A binder for this bacterial capsid protein faces a chemically mixed site, where nonpolar side chains on a helix, strands and a long loop lie among acidic and basic ones. The problem is to shield the oily surface from water without leaving charged or polar groups short of partners.

Target sequence: MARGDMKVKNISVGLEKEVLNRKECEATAMTVDFTSVVKTADNGEKIVPAGTPVDKDGRPVSATPWTGAIGLLRHDVYESRPQAAVLKKAYIHTKRAQENSGLTYDAALVAALVNAGCRIVFEEAATPIVGTIPAAQS

Starting minibinder, 71 residues: SHRFRRAVREYRRRYRRLGPGSLRGFQRALSRVVFRYDDPRLLRVQKEFYALVLAGRADERAIERLFRRRQ

Modelled complex:
Amino acid sequence: MARGDMKVKNISVGLEKEVLNRKECEATAMTVDFTSVVKTADNGEKIVPAGTPVDKDGRPVSATPWTGAIGLLRHDVYESRPQAAVLKKAYIHTKRAQENSGLTYDAALVAALVNAGCRIVFEEAATPIVGTIPAAQS
Amino acid sequence: SHRFRRAVREYRRRYRRLGPGSLRGFQRALSRVVFRYDDPRLLRVQKEFYALVLAGRADERAIERLFRRRQ
Repeated sequence: MARGDMKVKNISVGLEKEVLNRKECEATAMTVDFTSVVKTADNGEKIVPAGTPVDKDGRPVSATPWTGAIGLLRHDVYESRPQAAVLKKAYIHTKRAQENSGLTYDAALVAALVNAGCRIVFEEAATPIVGTIPAAQS
Repeated sequence: SHRFRRAVREYRRRYRRLGPGSLRGFQRALSRVVFRYDDPRLLRVQKEFYALVLAGRADERAIERLFRRRQ
């Protein structure tokens, strides 16, 4: 499904669902494990949305402390086609990724991804993901 | 070591442009440098810094100490 508009000529439809903020990325292939998934798409099929963290076994990791998260899903992944690209290096549009995944990222997610060796830059967040970091005051 | 020192200088430039105490600038300056330079030492600094963030002990001096330990 293509849209043509924002760099409109060649940008597919779904820019508002695009989790990347820039084109540079690296991903690894994984199969998503749907065993614990209850969320369904409009067609009734189980879905894990783009921007959802996953662990090394392809299990969605959907809440703090995000234990085991090793990357973020590049696209929505459906149970009927569970093969996925998992981002390890990327510029993430935080607002869109949180809206699409239904998740609220926090500093623990950043720490988990850093521990897994990811190089993910969260951009376009209205509130910093890491929460409040005190300035050097005393 | 030349690449690491260049990365630290870029981090400092980015952070100063946004001003001390800027949480958005702080986050962006470090993440951007880690992405651009792809150096294991920078990943280590980021990992250790976020451990301090989660412990509520992160500040400007903490990241500078982490950089110095790797020079």

However plausible they look, all structures and binding outcomes here are computed, not measured. Each trial adds mutations to the reference, the best design so far. Residues belong to the binder unless identified as the target's.

## Trial 1

Does D38Y/L54V compromise recognition of the target? Yes, predicted recognition suffers severely. In the reference, loop residue D38 forms a salt bridge with target R119, and L54 in helix 3 rests against target A107, A108 and A111. The variant has no reliable pose. Losing the charge, shortening the leucine or both could be responsible.

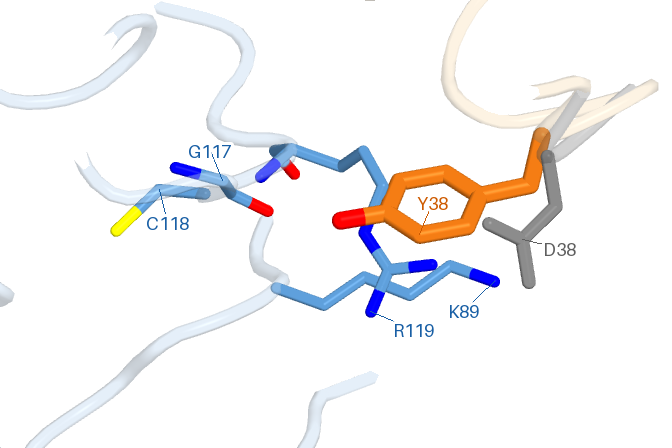
D38Y overlaid on the reference pose near target K89 and R119, with the old side chain gray, the new one orange and target residues blue. Dashes in these pictures mark polar contacts in a single prediction; the discussion ignores those that don't recur across predictions.

## Trial 2

Would F35Q/F49M be a step backward for this binder? Yes, modelled binding worsens greatly. F35 in helix 2 lies against target E24, K89, A90, Y91 and V121, whereas F49 has no consistent target partner. No dependable pose emerges, plausibly because polar glutamine cannot replace the ring's broad face, though F49M may contribute.

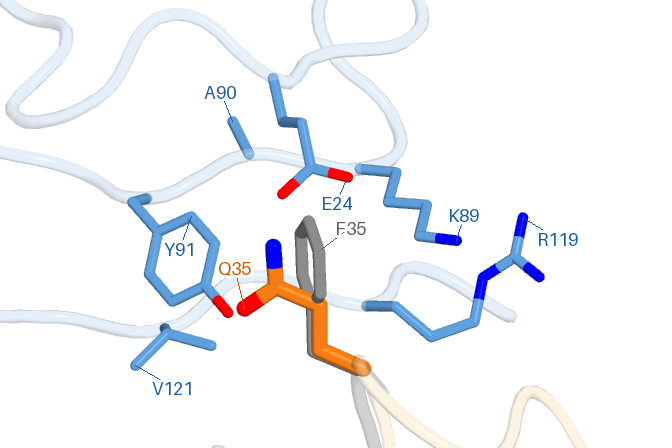
F35Q overlaid on the reference pose beside target K89, Y91 and V121.

## Trial 3

Would dropping R28L/F35Y from the panel mean missing a better binder? Yes, it is predicted to bind better and becomes the reference. In helix 2, L28 lies against target E123, which R28 only grazed. Y35 retains most of the ring's contacts, trades target E24 for R119 and gains a backbone hydrogen bond with target K89. L23 also reaches target V130. Either mutation could supply the gain.

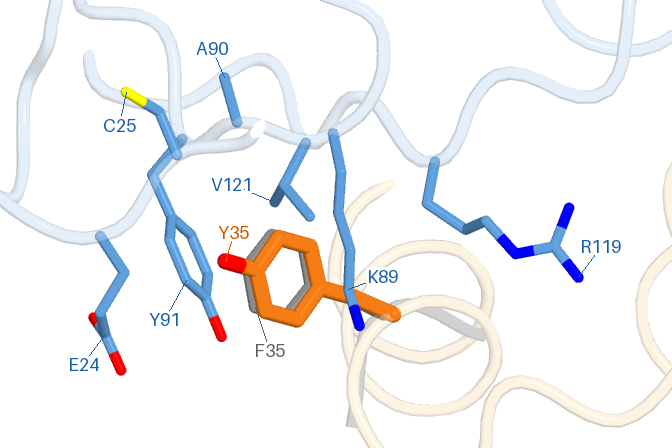
F35Y among target E24, K89, Y91 and R119.

## Trial 4

What consequence does F26M/Y35F have for binding? Computed binding becomes stronger, and both mutations carry forward. M26 in helix 2 gives up the contact F26 made with target I133. The restored F35 trades target R119 for E24 and keeps the backbone hydrogen bond. The pose shifts, bringing V34 against target R119 while other contacts disappear, so the contacts do not readily explain the improvement.

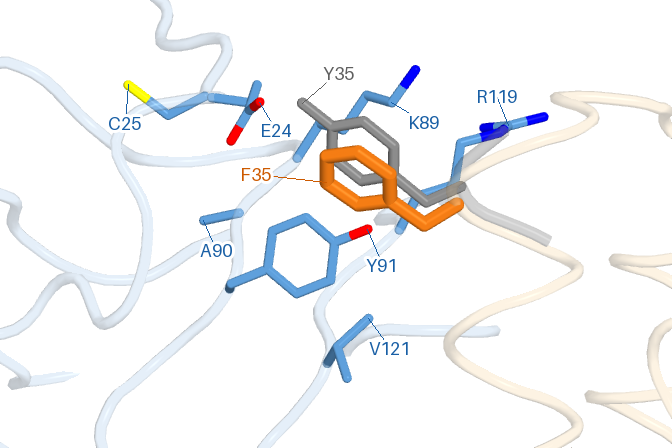
Y35F among target E24, K89, Y91 and R119.

## Trial 5

Is binding tighter, looser or the same with S31Y/F35K? Looser, by prediction. S31 in helix 2 sits against target V121. In a different pose, Y31 meets target V114, R119 and I120, hydrogen bonding to the last one's backbone, while K35 finds no lasting partner. The tyrosine's gains apparently fail to offset the lost phenylalanine packing.

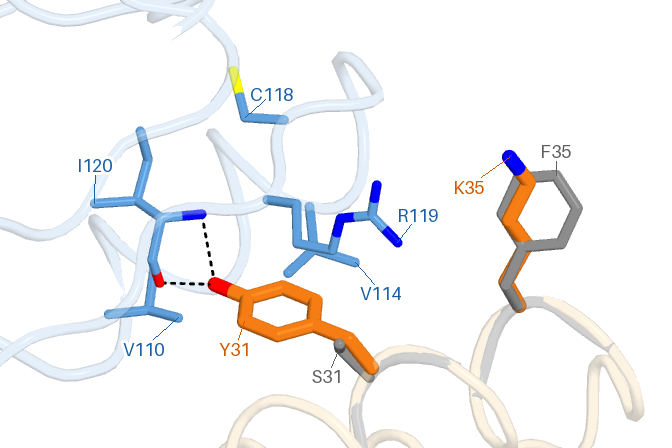
S31Y/F35K near target V114, R119 and I120, with the old binder overlaid on the new pose.

## Trial 6

Does Q27I/F35V compromise recognition? Yes, it is predicted to be badly impaired. Q27 in helix 2 touches target A136 in the reference, and the variant cannot be placed reliably. Valine is nonpolar but short, suggesting that position 35 needs reach as well, although the effect of Q27I cannot be separated.

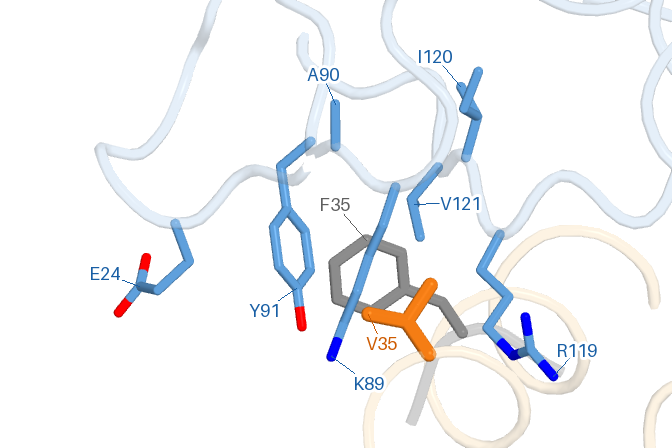
F35V beside target K89, Y91 and V121.

## Trial 7

Would K47R/V53D be a step backward? Yes, a large one in predicted binding. In helix 3, R47 keeps the lysine's contact with target V114 but loses target N115. Position 53 only grazes target A107 before and after. These small changes explain little, though aspartate may destabilize the helix or its nonpolar packing.

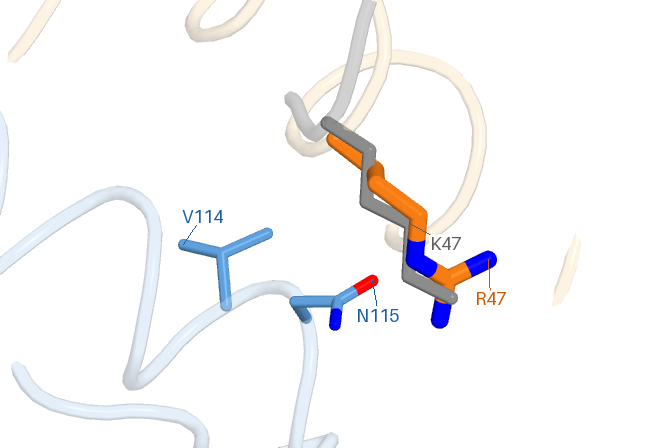
K47R beside target V114 and N115.

## Trial 8

Would discarding R24A/R32E mean missing a better binder? No, expected binding is about the same, so the reference stays. As the pose shifts, position 24 in helix 2 moves from target T132 to P128. R32, on the same helix, pairs with target E123 but sits near the positive target R22. E32 reverses this, pairing with R22 near the like-charged E123, and hydrogen bonds to target Y91. Either charge thus meets both attraction and repulsion, which may explain the tie.

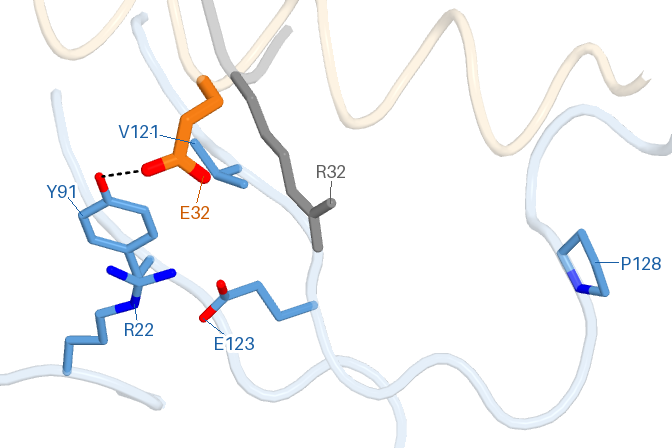
R32E among target R22, Y91 and E123.

## Trial 9

What does Q46F/K47A do to binding? It becomes far weaker in the model, with no trustworthy pose. In the reference, both helix 3 residues lean on target V114, and K47 also meets target N115. A rigid ring may crowd this spot, while alanine lacks the lysine's long hydrocarbon stem.

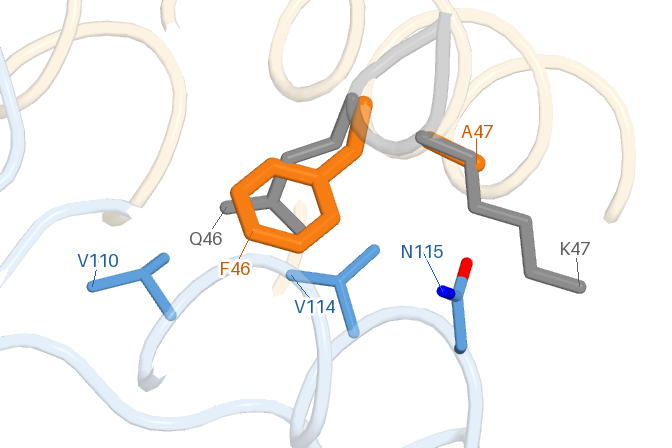
Q46F/K47A overlaid on the reference pose near target V114 and N115.

## Trial 10

What is the verdict on S22L/L23Q: tighter, looser or the same? Much looser, as computed. Loop residue S22 has no regular target partner, while L23 in helix 2 touches target A136. The variant's placement is uncertain. Glutamine may spoil a nonpolar contact, or the new leucine may disturb the loop.

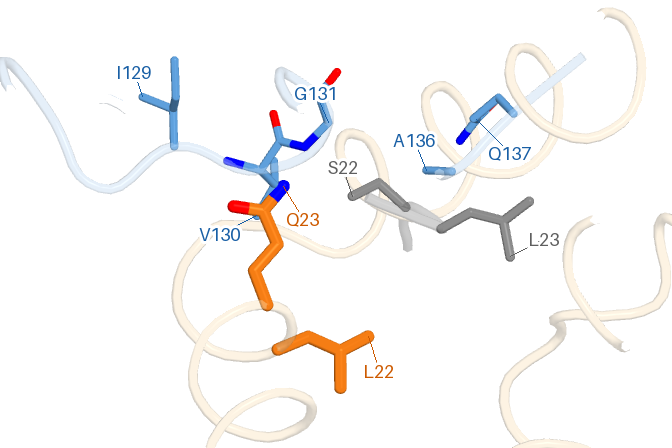
S22L/L23Q overlaid on the reference pose near target V130 and A136.

## Trial 11

Does F35M/L43W compromise recognition? Yes, predicted recognition drops sharply. In a shifted pose, M35 keeps most of the ring's partners but loses target E24 and the backbone hydrogen bond. W43 in helix 3 presses on target R119, which L43 only brushed. Flexible methionine may fit less snugly than a ring, or bulky tryptophan may displace the binder.

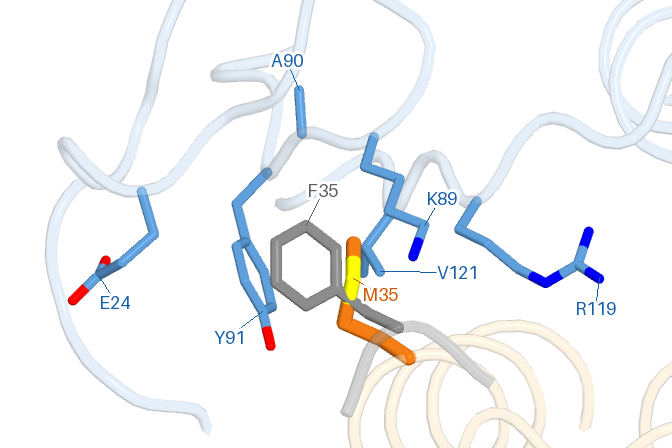
F35M among target K89, Y91, R119 and V121.

## Trial 12

Would R24E/V34A be a step backward? No, it is a predicted step forward and becomes the reference. Where R24 touched target T132, E24 rests on target P128 and hydrogen bonds to the backbone of target I129 and V130. A34 in helix 2 largely gives up the valine's contact with target R119. The pose shifts, bringing L23 onto target I133 and Q27 onto target V130. A carboxylate can accept hydrogen bonds from backbone NH groups, which may explain the gain, but V34A could also help.

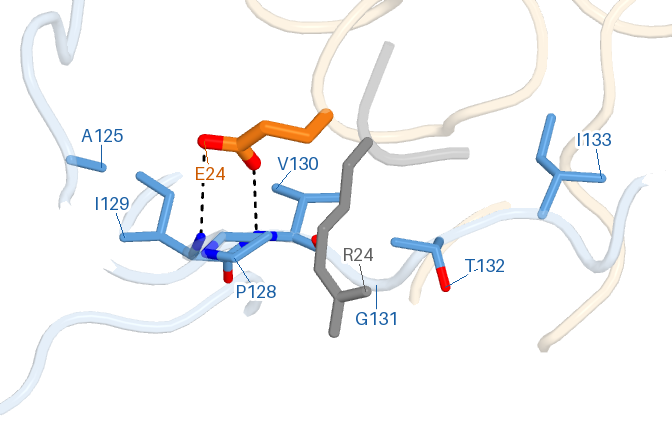
R24E beside target P128, I129, V130 and T132.

## Trial 13

Would leaving out R32E/K47Q mean missing a better binder? No, predicted binding declines steeply, and no clear pose remains. The mutations remove the salt bridge from R32 to target E123 and the lysine lying against target V114 and N115. R32E is tolerated in trial 8, which casts suspicion on K47Q, but the reference has since changed.

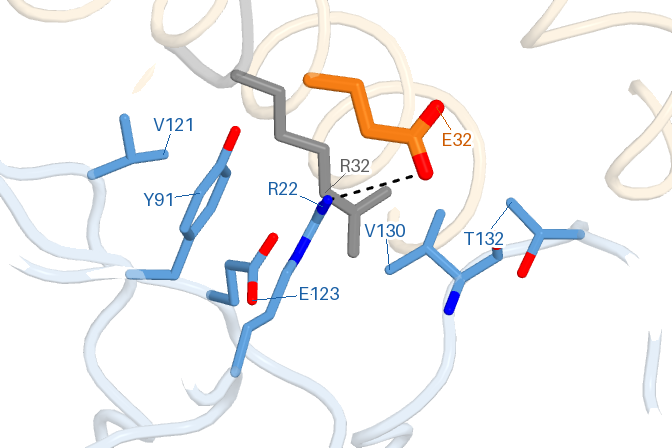
R32E near target R22, Y91 and E123.

## Trial 14

What consequence does F35D/Q46H have for binding? Computed binding becomes much weaker, without a credible pose. Aspartate replaces the ring lying on target A90, Y91 and V121 with a short, charged group that is probably costly to bury. Histidine may also disturb the contact Q46 makes with target V114.

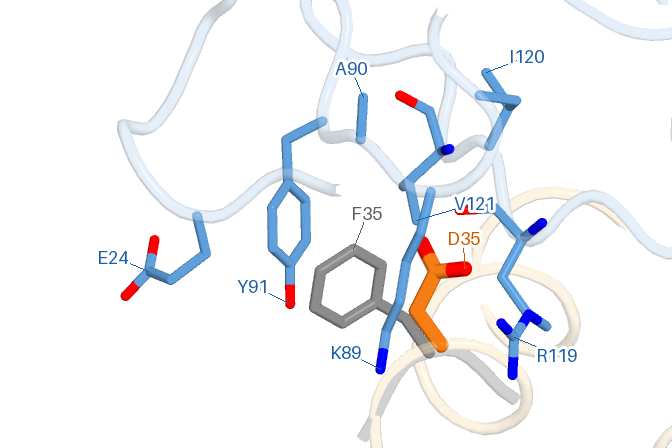
F35D overlaid on the reference pose beside target A90, Y91 and V121.

## Trial 15

Is binding tighter, looser or the same with E24F/L43Q? Far looser, the model predicts. The pose shifts, and F24 leaves the target loop for a patch including target Y105, V110 and F122. Q43 loses the leucine's contacts with target V114 and G117. The new packing seemingly cannot repay those losses and the glutamate's missing hydrogen bonds.

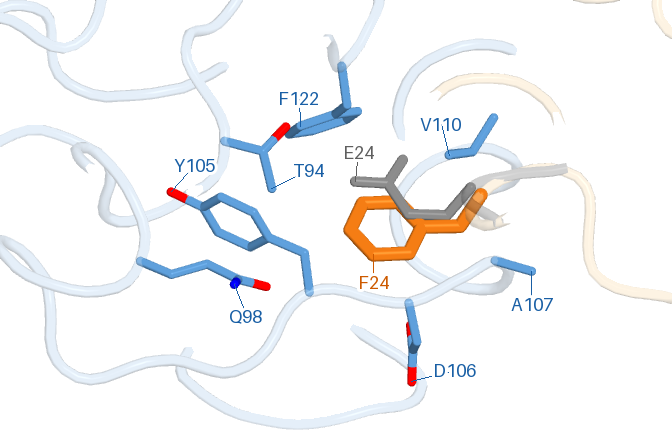
E24F near target Y105, V110 and F122, with the old binder overlaid on the new pose.

## Trial 16

Does L23P/F35Q compromise recognition? Yes, modelled recognition is far poorer, and the pose is unresolved. In the reference, L23 lies along target V130 through I133, and F35 covers the target's strands. Proline may distort helix 2 while glutamine removes the ring, potentially weakening both patches.

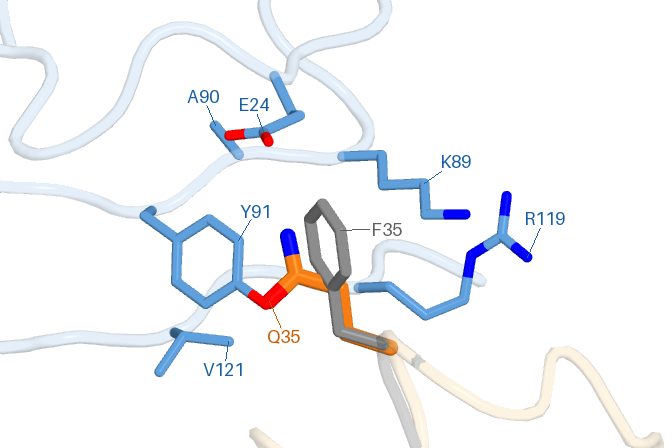
F35Q overlaid on the reference pose beside target K89, Y91 and V121.

## Trial 17

Would R32E/L54E be a step backward? Yes, expected binding worsens greatly. E32 again exchanges a salt bridge with target E123 for one with target R22 and hydrogen bonds to target Y91. E54 only skims target A107 and A108, where leucine sat closely. These alanines offer a carboxylate no compensating charge, making L54E a plausible, though unisolated, cause.

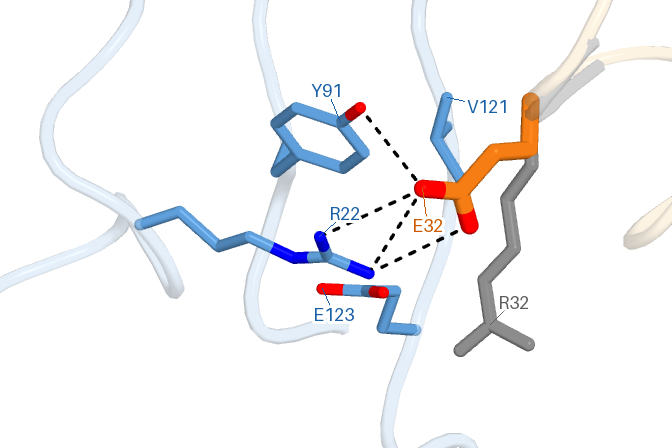
R32E among target R22, Y91, V121 and E123.

## Trial 18

Would dropping E24A/F35R mean missing a better binder? No, predicted binding falls a long way. In a different pose, A24 loses the glutamate's hydrogen bonds to the target loop and only brushes target R22, Y91, V121 and E123. R35 leaves the ring's site and hydrogen bonds to the backbone of target V114. Losing both anchors probably lets the binder reorient.

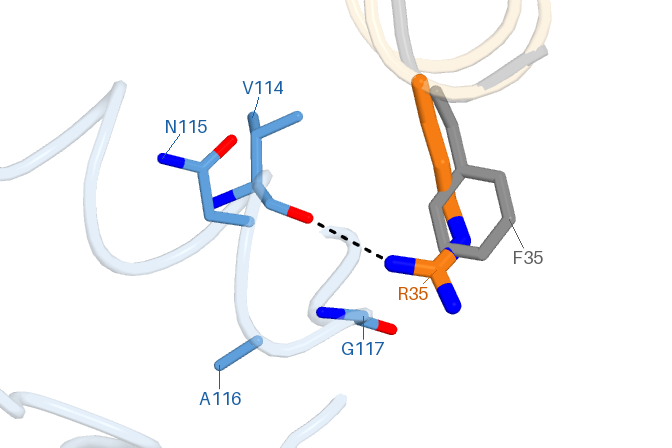
F35R near target V114 and N115, with the old binder overlaid on the new pose.

## What this target wants

The best design comes from trial 12. It differs from the start by R24E/F26M/R28L/V34A and is predicted to bind far better, with a confidently modelled interface.

Final sequence: SHRFRRAVREYRRRYRRLGPGSLEGMQLALSRVAFRYDDPRLLRVQKEFYALVLAGRADERAIERLFRRRQ

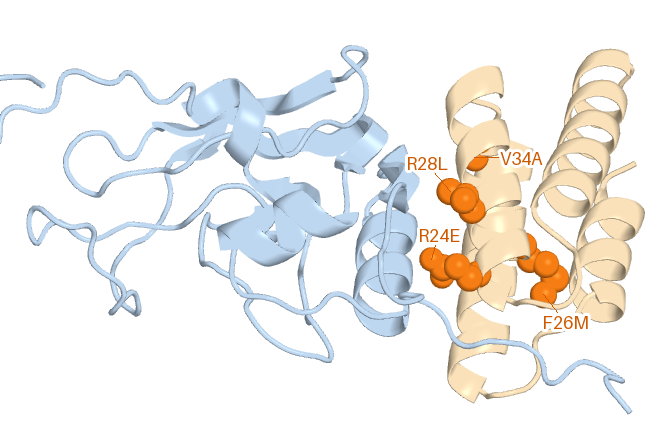
The whole final complex, with the target pale blue, the binder pale orange and side chains that differ from the start as orange spheres.

The predictions favor an aromatic ring at position 35, spread over target K89, A90, Y91 and V121. Phenylalanine and tyrosine both appear in improved designs, while every variant with a nonaromatic residue there fares worse. Along the target loop, they favor glutamate at 24 to accept backbone hydrogen bonds and leucine at 23 for packing, with M26 and Q27 alongside.

Against the target helix, the favored design uses nonpolar L43 and L54, aromatic Y50, and the long side chains of Q46 and K47. Acidic D38 pairs with target R119, and basic R32 with target E123, although nearby target R22 makes either charge at 32 a compromise.

Because the mutations come in pairs, individual preferences remain inferences. With that caution, the predictions argue against removing the ring at 35 or the acids at 24 and 38, making 23 or 43 polar, and placing a negative charge at 53 or 54.